Nanobody design against fluorescence recovery protein

Target, fluorescence recovery protein from Cyanophyceae: MELNAESNPSPSSNPAQNIARNALTKAYTRETEALIAEIRQKAGQIYDINDIWSLHDYLSTKRYDIDGKYDDRDSGSVFVLAQLIQEGWLQPEDLSGLTPDTRAKIAALARMK

Starting nanobody (both chains are numbered sequentially): DVQLVESGGGLVQPGGSLRLSCAASGFTSDDVFMGWFRQAPGKEREFIGGILVSSGTTYYAVSVKGRFTISRDNSKNTLYLQMNSLRPEDTAVYYCAARELIDESSPRYKAYWGQGTLVTVSS

Modelled complex:
Amino acid sequence: MELNAESNPSPSSNPAQNIARNALTKAYTRETEALIAEIRQKAGQIYDINDIWSLHDYLSTKRYDIDGKYDDRDSGSVFVLAQLIQEGWLQPEDLSGLTPDTRAKIAALARMK
Amino acid sequence: DVQLVESGGGLVQPGGSLRLSCAASGFTSDDVFMGWFRQAPGKEREFIGGILVSSGTTYYAVSVKGRFTISRDNSKNTLYLQMNSLRPEDTAVYYCAARELIDESSPRYKAYWGQGTLVTVSS
Repeated sequence: MELNAESNPSPSSNPAQNIARNALTKAYTRETEALIAEIRQKAGQIYDINDIWSLHDYLSTKRYDIDGKYDDRDSGSVFVLAQLIQEGWLQPEDLSGLTPDTRAKIAALARMK
Repeated sequence: DVQLVESGGGLVQPGGSLRLSCAASGFTSDDVFMGWFRQAPGKEREFIGGILVSSGTTYYAVSVKGRFTISRDNSKNTLYLQMNSLRPEDTAVYYCAARELIDESSPRYKAYWGQGTLVTVSS
């Protein structure tokens, strides 16, 4: 059992969960592409060994945060979707297949700051 | 109007436990988010975890997952944060927060915050 089914829901038979998974995939791609671009830029600013250690620490933190946000056990959560909208990795249009009530809840949660 | 009052903060040793309470009133329905945030000196406010009241669905920030637990009592008007395995970096003012999950055109489309309760983790 190399991949543990993380959910009690029925993900493939639930349209809302499929829409949420597609949105998570979009957000993950956008965030990781931005990180790759950021790292290319930071690499161009390395002048001594301390810059390398700083980059290592930054990457360790980023990986920890990304792994937590996109944990399969939290897939489809309105909390995660709201966080990704708040961070700019999703737009409301990425959630257009969800019900208006669900989208309003996500939008309200995204304004908790 | 919605009111939130936190309690239970204090001084605790590393590895210890503490439970925070948030007494809430004034909601017009169960369609409510309630949650905990914290702010350490010189840092931005950090989301810790929350609950959707109607469904009971909880969510936790990565930094506290596995150590902190959110629950509500039978009254359904009090939110708890059980904090275990506390570390010095958990030292912060902890805020209870809530938002009614309603249309943005409503005058109640806003966040409500308590005044905060201080948690200090130090030997």

All structures and binding outcomes here are computed, not measured.

Step 1. The binder changes aspartate 31 to glycine in CDR1 and tyrosine 109 to arginine in CDR3. Asp31 forms a salt bridge with target Lys105, while Tyr109 lies against target Ala108 and Arg111, hydrogen-bonding to the latter. In this binder, the pair greatly reduces predicted binding. No reliable pose emerges. Losing an acid and adding a base near positive target residues may both hurt.

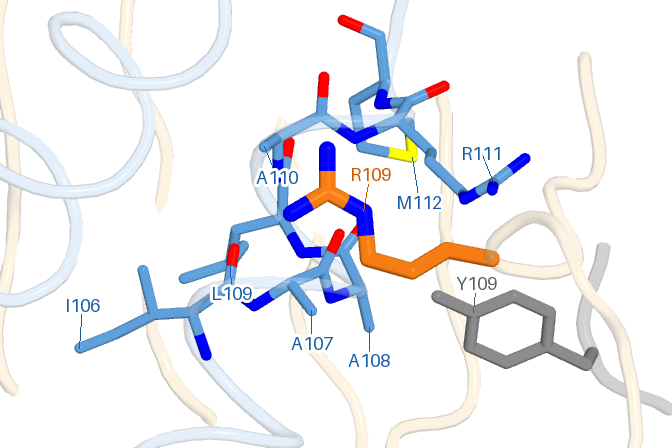
Tyrosine 109 to arginine, overlaid on the incumbent's pose, with the old side chain gray, the new one orange and target residues, including Ala108 and Arg111, blue. Throughout, dashed lines are the polar contacts of just the one model drawn; only those that persist from model to model count as bonds in the text.

Step 2. The replacement is arginine 99 to tryptophan in CDR3, where the arginine rests on target Ala108 and Met112. The predicted interaction suffers badly, and the variant has no dependable placement. The rigid ring may be hard to accommodate in the interface as the starting design arranges it.

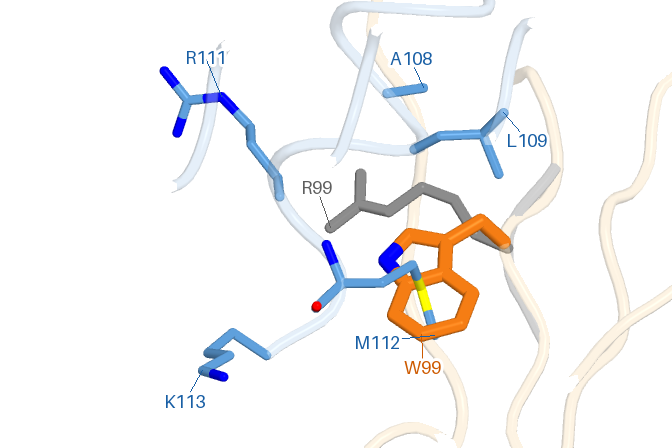
Arginine 99 to tryptophan, overlaid on the incumbent's pose near target Ala108, Leu109 and Met112.

Step 3. Leucine 52 to isoleucine in CDR2 comes with leucine 101 to proline in CDR3. Leu52 touches target Val78 and Phe79, and Leu101 touches target Lys105 and Leu109. With both replacements, the complex is expected to form far less readily. Its geometry is uncertain. Proline could distort the loop, or isoleucine's branching could fit poorly.

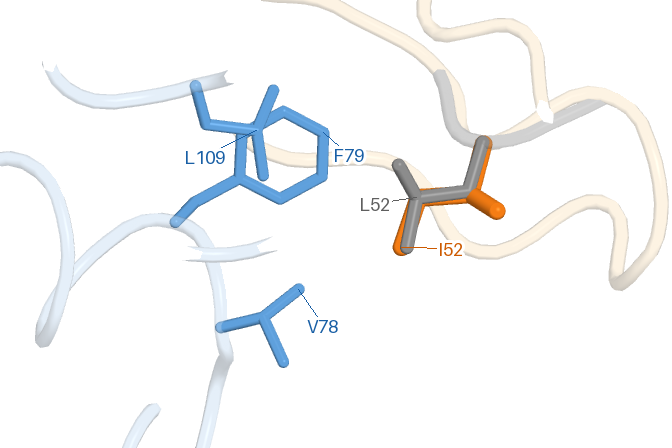
Leucine 52 to isoleucine, overlaid on the incumbent's pose near target Val78 and Phe79.

Step 4. The binder changes phenylalanine 33 to aspartate in CDR1. The ring sits among target Phe79, Leu109 and Met112. According to the model, this likely diminishes binding. New contacts cannot be assigned, but a carboxylate is presumably a poor partner for these nonpolar side chains.

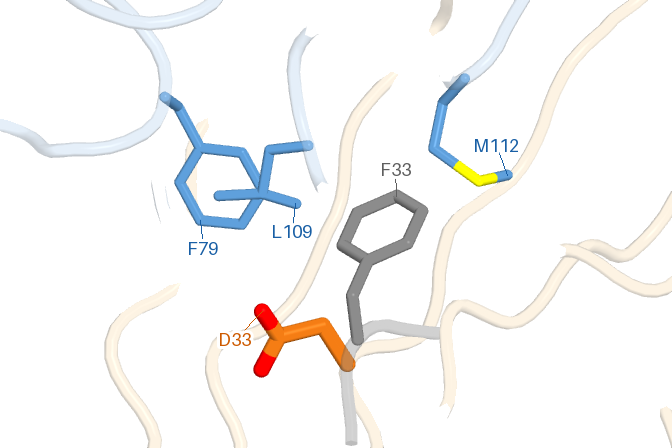
Phenylalanine 33 to aspartate, overlaid on the incumbent's pose near target Phe79, Leu109 and Met112.

Step 5. Leucine 52 to aspartate alters the binder's contact with target Val78 and Phe79. The predicted outcome is a large loss of affinity, with no trustworthy pose. Burying a charge against these residues would probably cost hydration without supplying a polar partner.

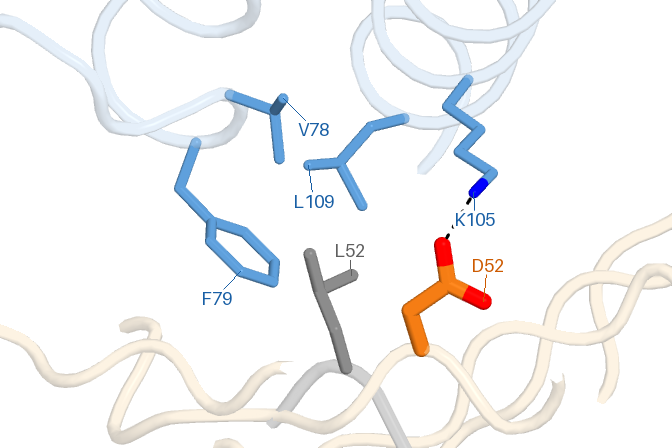
Leucine 52 to aspartate, with target Val78, Phe79, Lys105 and Leu109.

Step 6. The same binder position, against target Val78 and Phe79, changes from leucine 52 to asparagine. This sharply reduces predicted binding and leaves the placement unresolved. Asparagine is neutral and close to leucine in size, which suggests that the site needs a nonpolar surface and that avoiding charge is not enough.

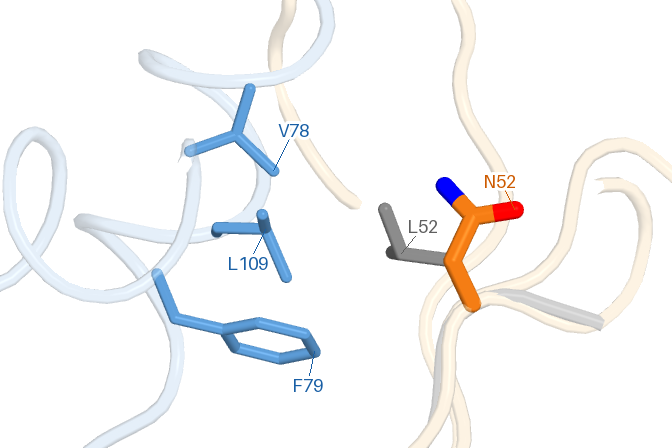
Leucine 52 to asparagine, overlaid on the incumbent's pose near target Val78 and Phe79.

Step 7. The binder takes leucine 52 to tyrosine and tyrosine 109 to tryptophan. Leu52 meets target Val78 and Phe79, and Tyr109 meets target Ala108 and Arg111. The modelled interaction suffers greatly, and no clear arrangement appears. Both side chains grow, so crowding at either site is plausible.

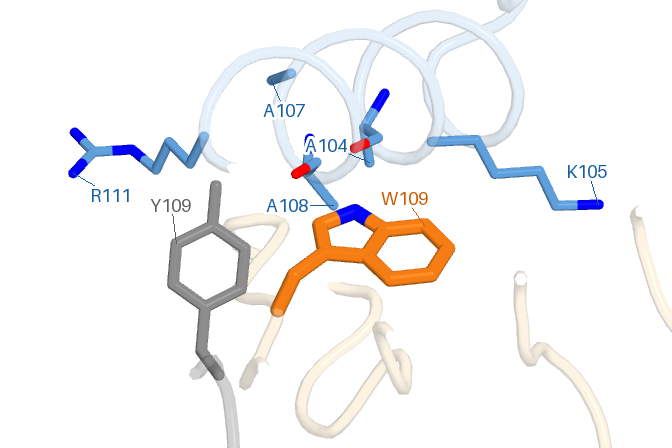
Tyrosine 109 to tryptophan, overlaid on the incumbent's pose near target Ala108 and Arg111.

Step 8. Phenylalanine 33 to tryptophan enlarges the binder ring that touches target Phe79, Leu109 and Met112. With this replacement, the complex is predicted to form much less readily. There is no secure pose to inspect, but aromatic character alone seems insufficient, and the indole may be too large.

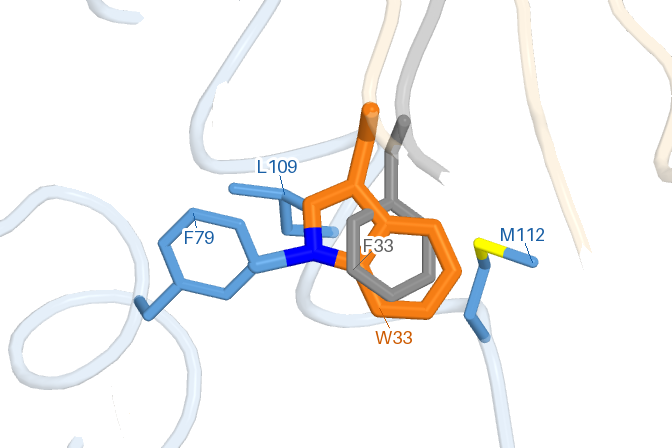
Phenylalanine 33 to tryptophan, with target Phe79, Leu109 and Met112.

Step 9. Phenylalanine 33 to aspartate is paired with tyrosine 59 to leucine in CDR2. Phe33 contacts target Phe79, Leu109 and Met112. Tyr59 lies against target Asp74, Phe79 and Val80 and hydrogen-bonds to Gln83. The model indicates that the pair likely diminishes binding severely, and it gives no firm placement. Aspartate alone costs less in step 4, so losing the tyrosine probably adds to the damage.

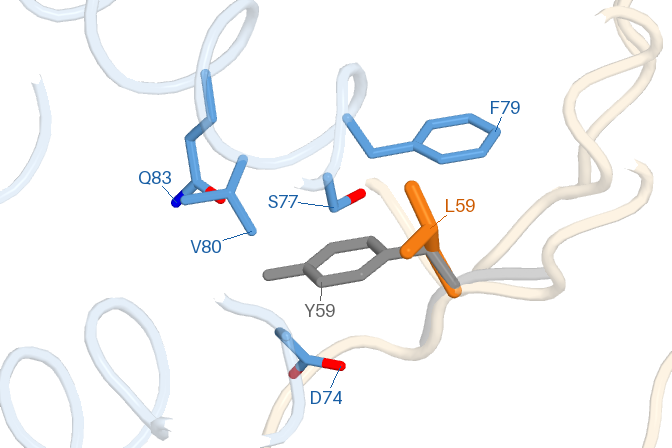
Tyrosine 59 to leucine, overlaid on the incumbent's pose near target Asp74, Phe79, Val80 and Gln83.

Step 10. The binder changes leucine 101 to glutamine, where the leucine leans on target Lys105 and Leu109. The computed outcome is a large loss of affinity. The new contacts are unknown, though an amide may be less suited to covering the target's leucine and the hydrocarbon stem of its lysine.

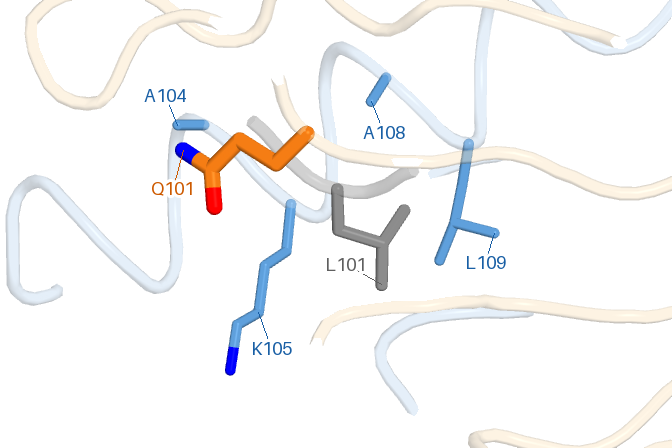
Leucine 101 to glutamine, overlaid on the incumbent's pose near target Lys105 and Leu109.

Step 11. CDR3 takes tyrosine 109 to valine and alanine 111 to arginine. Tyr109 touches target Ala108 and Arg111, and Ala111 touches target Met112. Together they strongly reduce predicted binding, leaving no credible pose. Valine lacks the tyrosine's reach and hydroxyl, while arginine may crowd the methionine. Either could be responsible.

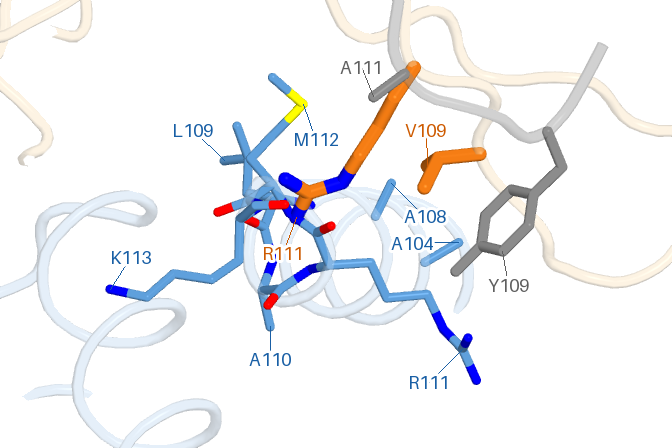
Alanine 111 to arginine and tyrosine 109 to valine, overlaid on the incumbent's pose near target Ala108, Arg111 and Met112.

Step 12. Phenylalanine 33 to leucine removes the binder ring beside target Phe79, Leu109 and Met112. The predicted interaction suffers, and the docking is uncertain. Since leucine is also hydrophobic, the size and flat shape of phenylalanine probably matter here.

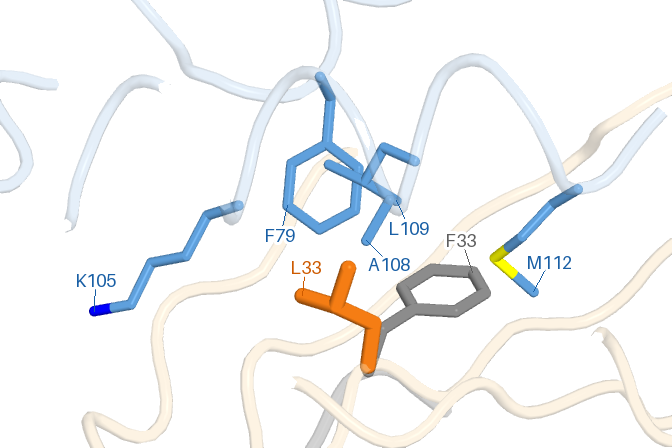
Phenylalanine 33 to leucine, with target Phe79, Leu109 and Met112.

Step 13. The replacement is alanine 98 to aspartate in CDR3, where the alanine only grazes target Met112. The complex is expected to form less readily, so the starting design remains the incumbent. No settled pose results, and so slight a contact does not explain the loss. The charge might disturb the base of the loop.

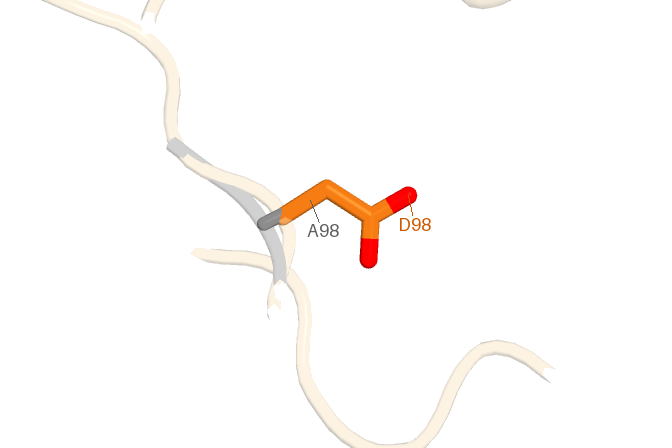
Alanine 98 to aspartate, overlaid on the incumbent's pose, with no target residue near enough to draw.

Step 14. CDR2 changes threonine 57 to phenylalanine, where the threonine just brushes target Phe79. By the model's account, this likely enhances binding, and the variant becomes the incumbent. Phe57 packs against target Phe79, probably because the ring spans a gap that threonine leaves open. Binder Phe47 also reaches that residue, and binder Arg45 hydrogen-bonds to the backbone of target Lys113. Meanwhile, target Arg111 loses its hydrogen bond with binder Tyr109 and now lies near the like charge of binder Arg99.

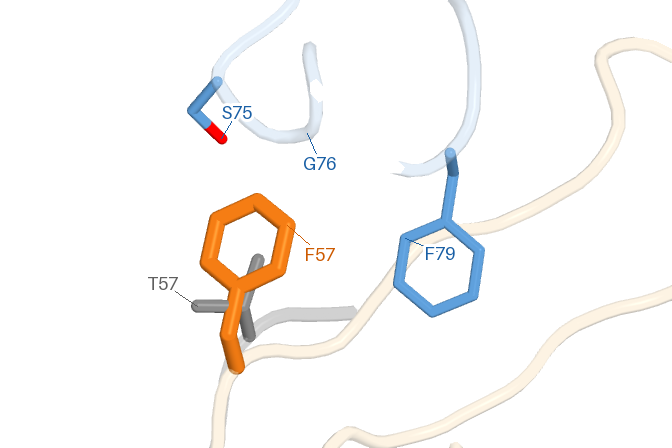
Threonine 57 to phenylalanine, with target Ser75, Gly76 and Phe79.

Step 15. The binder changes tyrosine 59 to histidine. In the incumbent, the tyrosine touches target Phe79 and Val80. The predicted outcome is a gain of affinity, and the replacement is carried forward. His59 keeps only the Phe79 contact, so contacts alone do not explain the gain. A smaller ring may sit more easily beside binder Phe57.

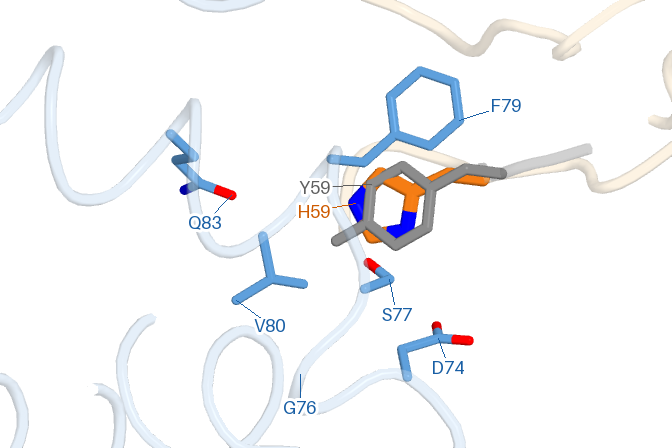
Tyrosine 59 to histidine, with target Asp74, Phe79, Val80 and Gln83.

Step 16. Isoleucine 51 to valine in CDR2 accompanies arginine 99 to tryptophan. Ile51 scarcely reaches target Phe79. Arg99 rests on target Ala108 and Met112, hydrogen-bonds to the Ala108 backbone and lies near target Arg111. In this binder, the pair boosts predicted binding, and both join the incumbent. Val51 stays marginal, while Trp99 covers target Ala108, Leu109 and Met112. Binder Phe33 trades target Phe79 and Met112 for Lys105, which loses its salt bridge with binder Asp31. Binder Arg45 and Pro107 gain packing against target Lys113 and Pro100, respectively. Broader nonpolar contact and relief of charge repulsion may help. Tryptophan loses in step 2, so its fit seems to depend on Val51, the earlier CDR2 replacements or both.

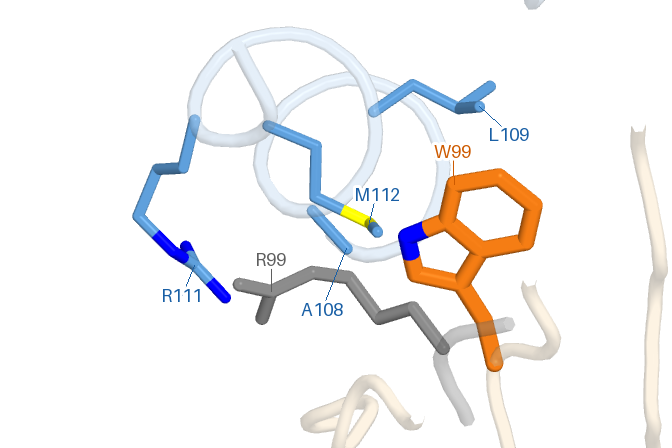
Arginine 99 to tryptophan, with target Ala108, Leu109, Arg111 and Met112.

Step 17. The binder takes phenylalanine 33 to threonine and leucine 52 to glycine. Phe33 now touches target Lys105 and Leu109, and Leu52 still touches target Val78 and Phe79. The modelled interaction suffers heavily, and the incumbent stands. Thr33 contacts target Phe79, which Gly52 hardly reaches. Binder Asp31 regains its salt bridge with target Lys105, and binder Pro107 and Tyr109 pick up target Ala104 and Ala108, respectively. These gains apparently cannot offset the lost hydrophobic bulk.

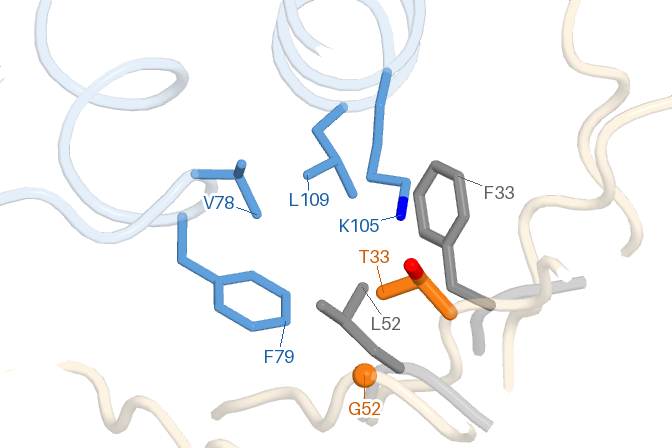
Phenylalanine 33 to threonine and leucine 52 to glycine, with target Val78, Phe79, Lys105 and Leu109.

Step 18. CDR2 changes threonine 58 to tyrosine, at a position with no consistent target contact. The model suggests that this likely diminishes binding, so it is not kept. Tyr58 makes no lasting contact either, although binder Pro107 gains target Ala104 and binder Tyr109 gains target Ala108. The contacts do not account for the loss.

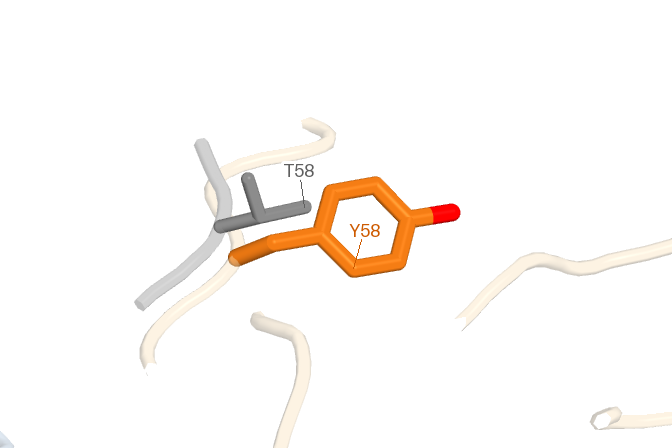
Threonine 58 to tyrosine, with no target residue near enough to draw.

The best design comes from step 16 and carries isoleucine 51 to valine, threonine 57 to phenylalanine, tyrosine 59 to histidine and arginine 99 to tryptophan. It is predicted to bind far better than the start, with moderate confidence in its interface.

Final sequence: DVQLVESGGGLVQPGGSLRLSCAASGFTSDDVFMGWFRQAPGKEREFIGGVLVSSGFTHYAVSVKGRFTISRDNSKNTLYLQMNSLRPEDTAVYYCAAWELIDESSPRYKAYWGQGTLVTVSS

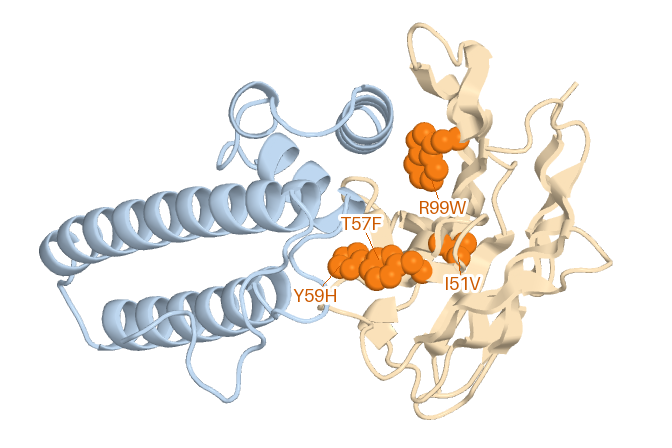
The final complex, with the target pale blue, the binder pale orange and side chains that differ from the start as orange spheres.

The predictions favor a binder that covers two hydrophobic areas of this target. Around target Phe79, they favor leucine at binder position 52, which also reaches target Val78, and rings at Phe47, Phe57 and His59. Along the target helix bearing Lys105, Ala108 and Leu109, they favor Phe33 and, in the remodelled binder, Trp99. The adjoining target Met112 is met by binder Phe37, Trp99, Ala111 and Trp113.

Polar contacts complete the modelled interface. Binder Glu44 and Lys65 form salt bridges with target Lys113 and Asp74, respectively. Binder Tyr109 hydrogen-bonds to target Asp101, and binder Val62 makes a backbone hydrogen bond to target Tyr64.

The predictions disfavor polar replacements for binder Leu52 and Leu101, aspartate at 98, tyrosine at 58 and every tested alternative to Phe33. Replacements of binder Tyr109 also lose, though they are tested only in pairs. Added bulk is favored where it appears to close a gap, as at 57, but it must be judged in context: tryptophan at 99 is a large predicted loss in the starting design and still belongs to the best one.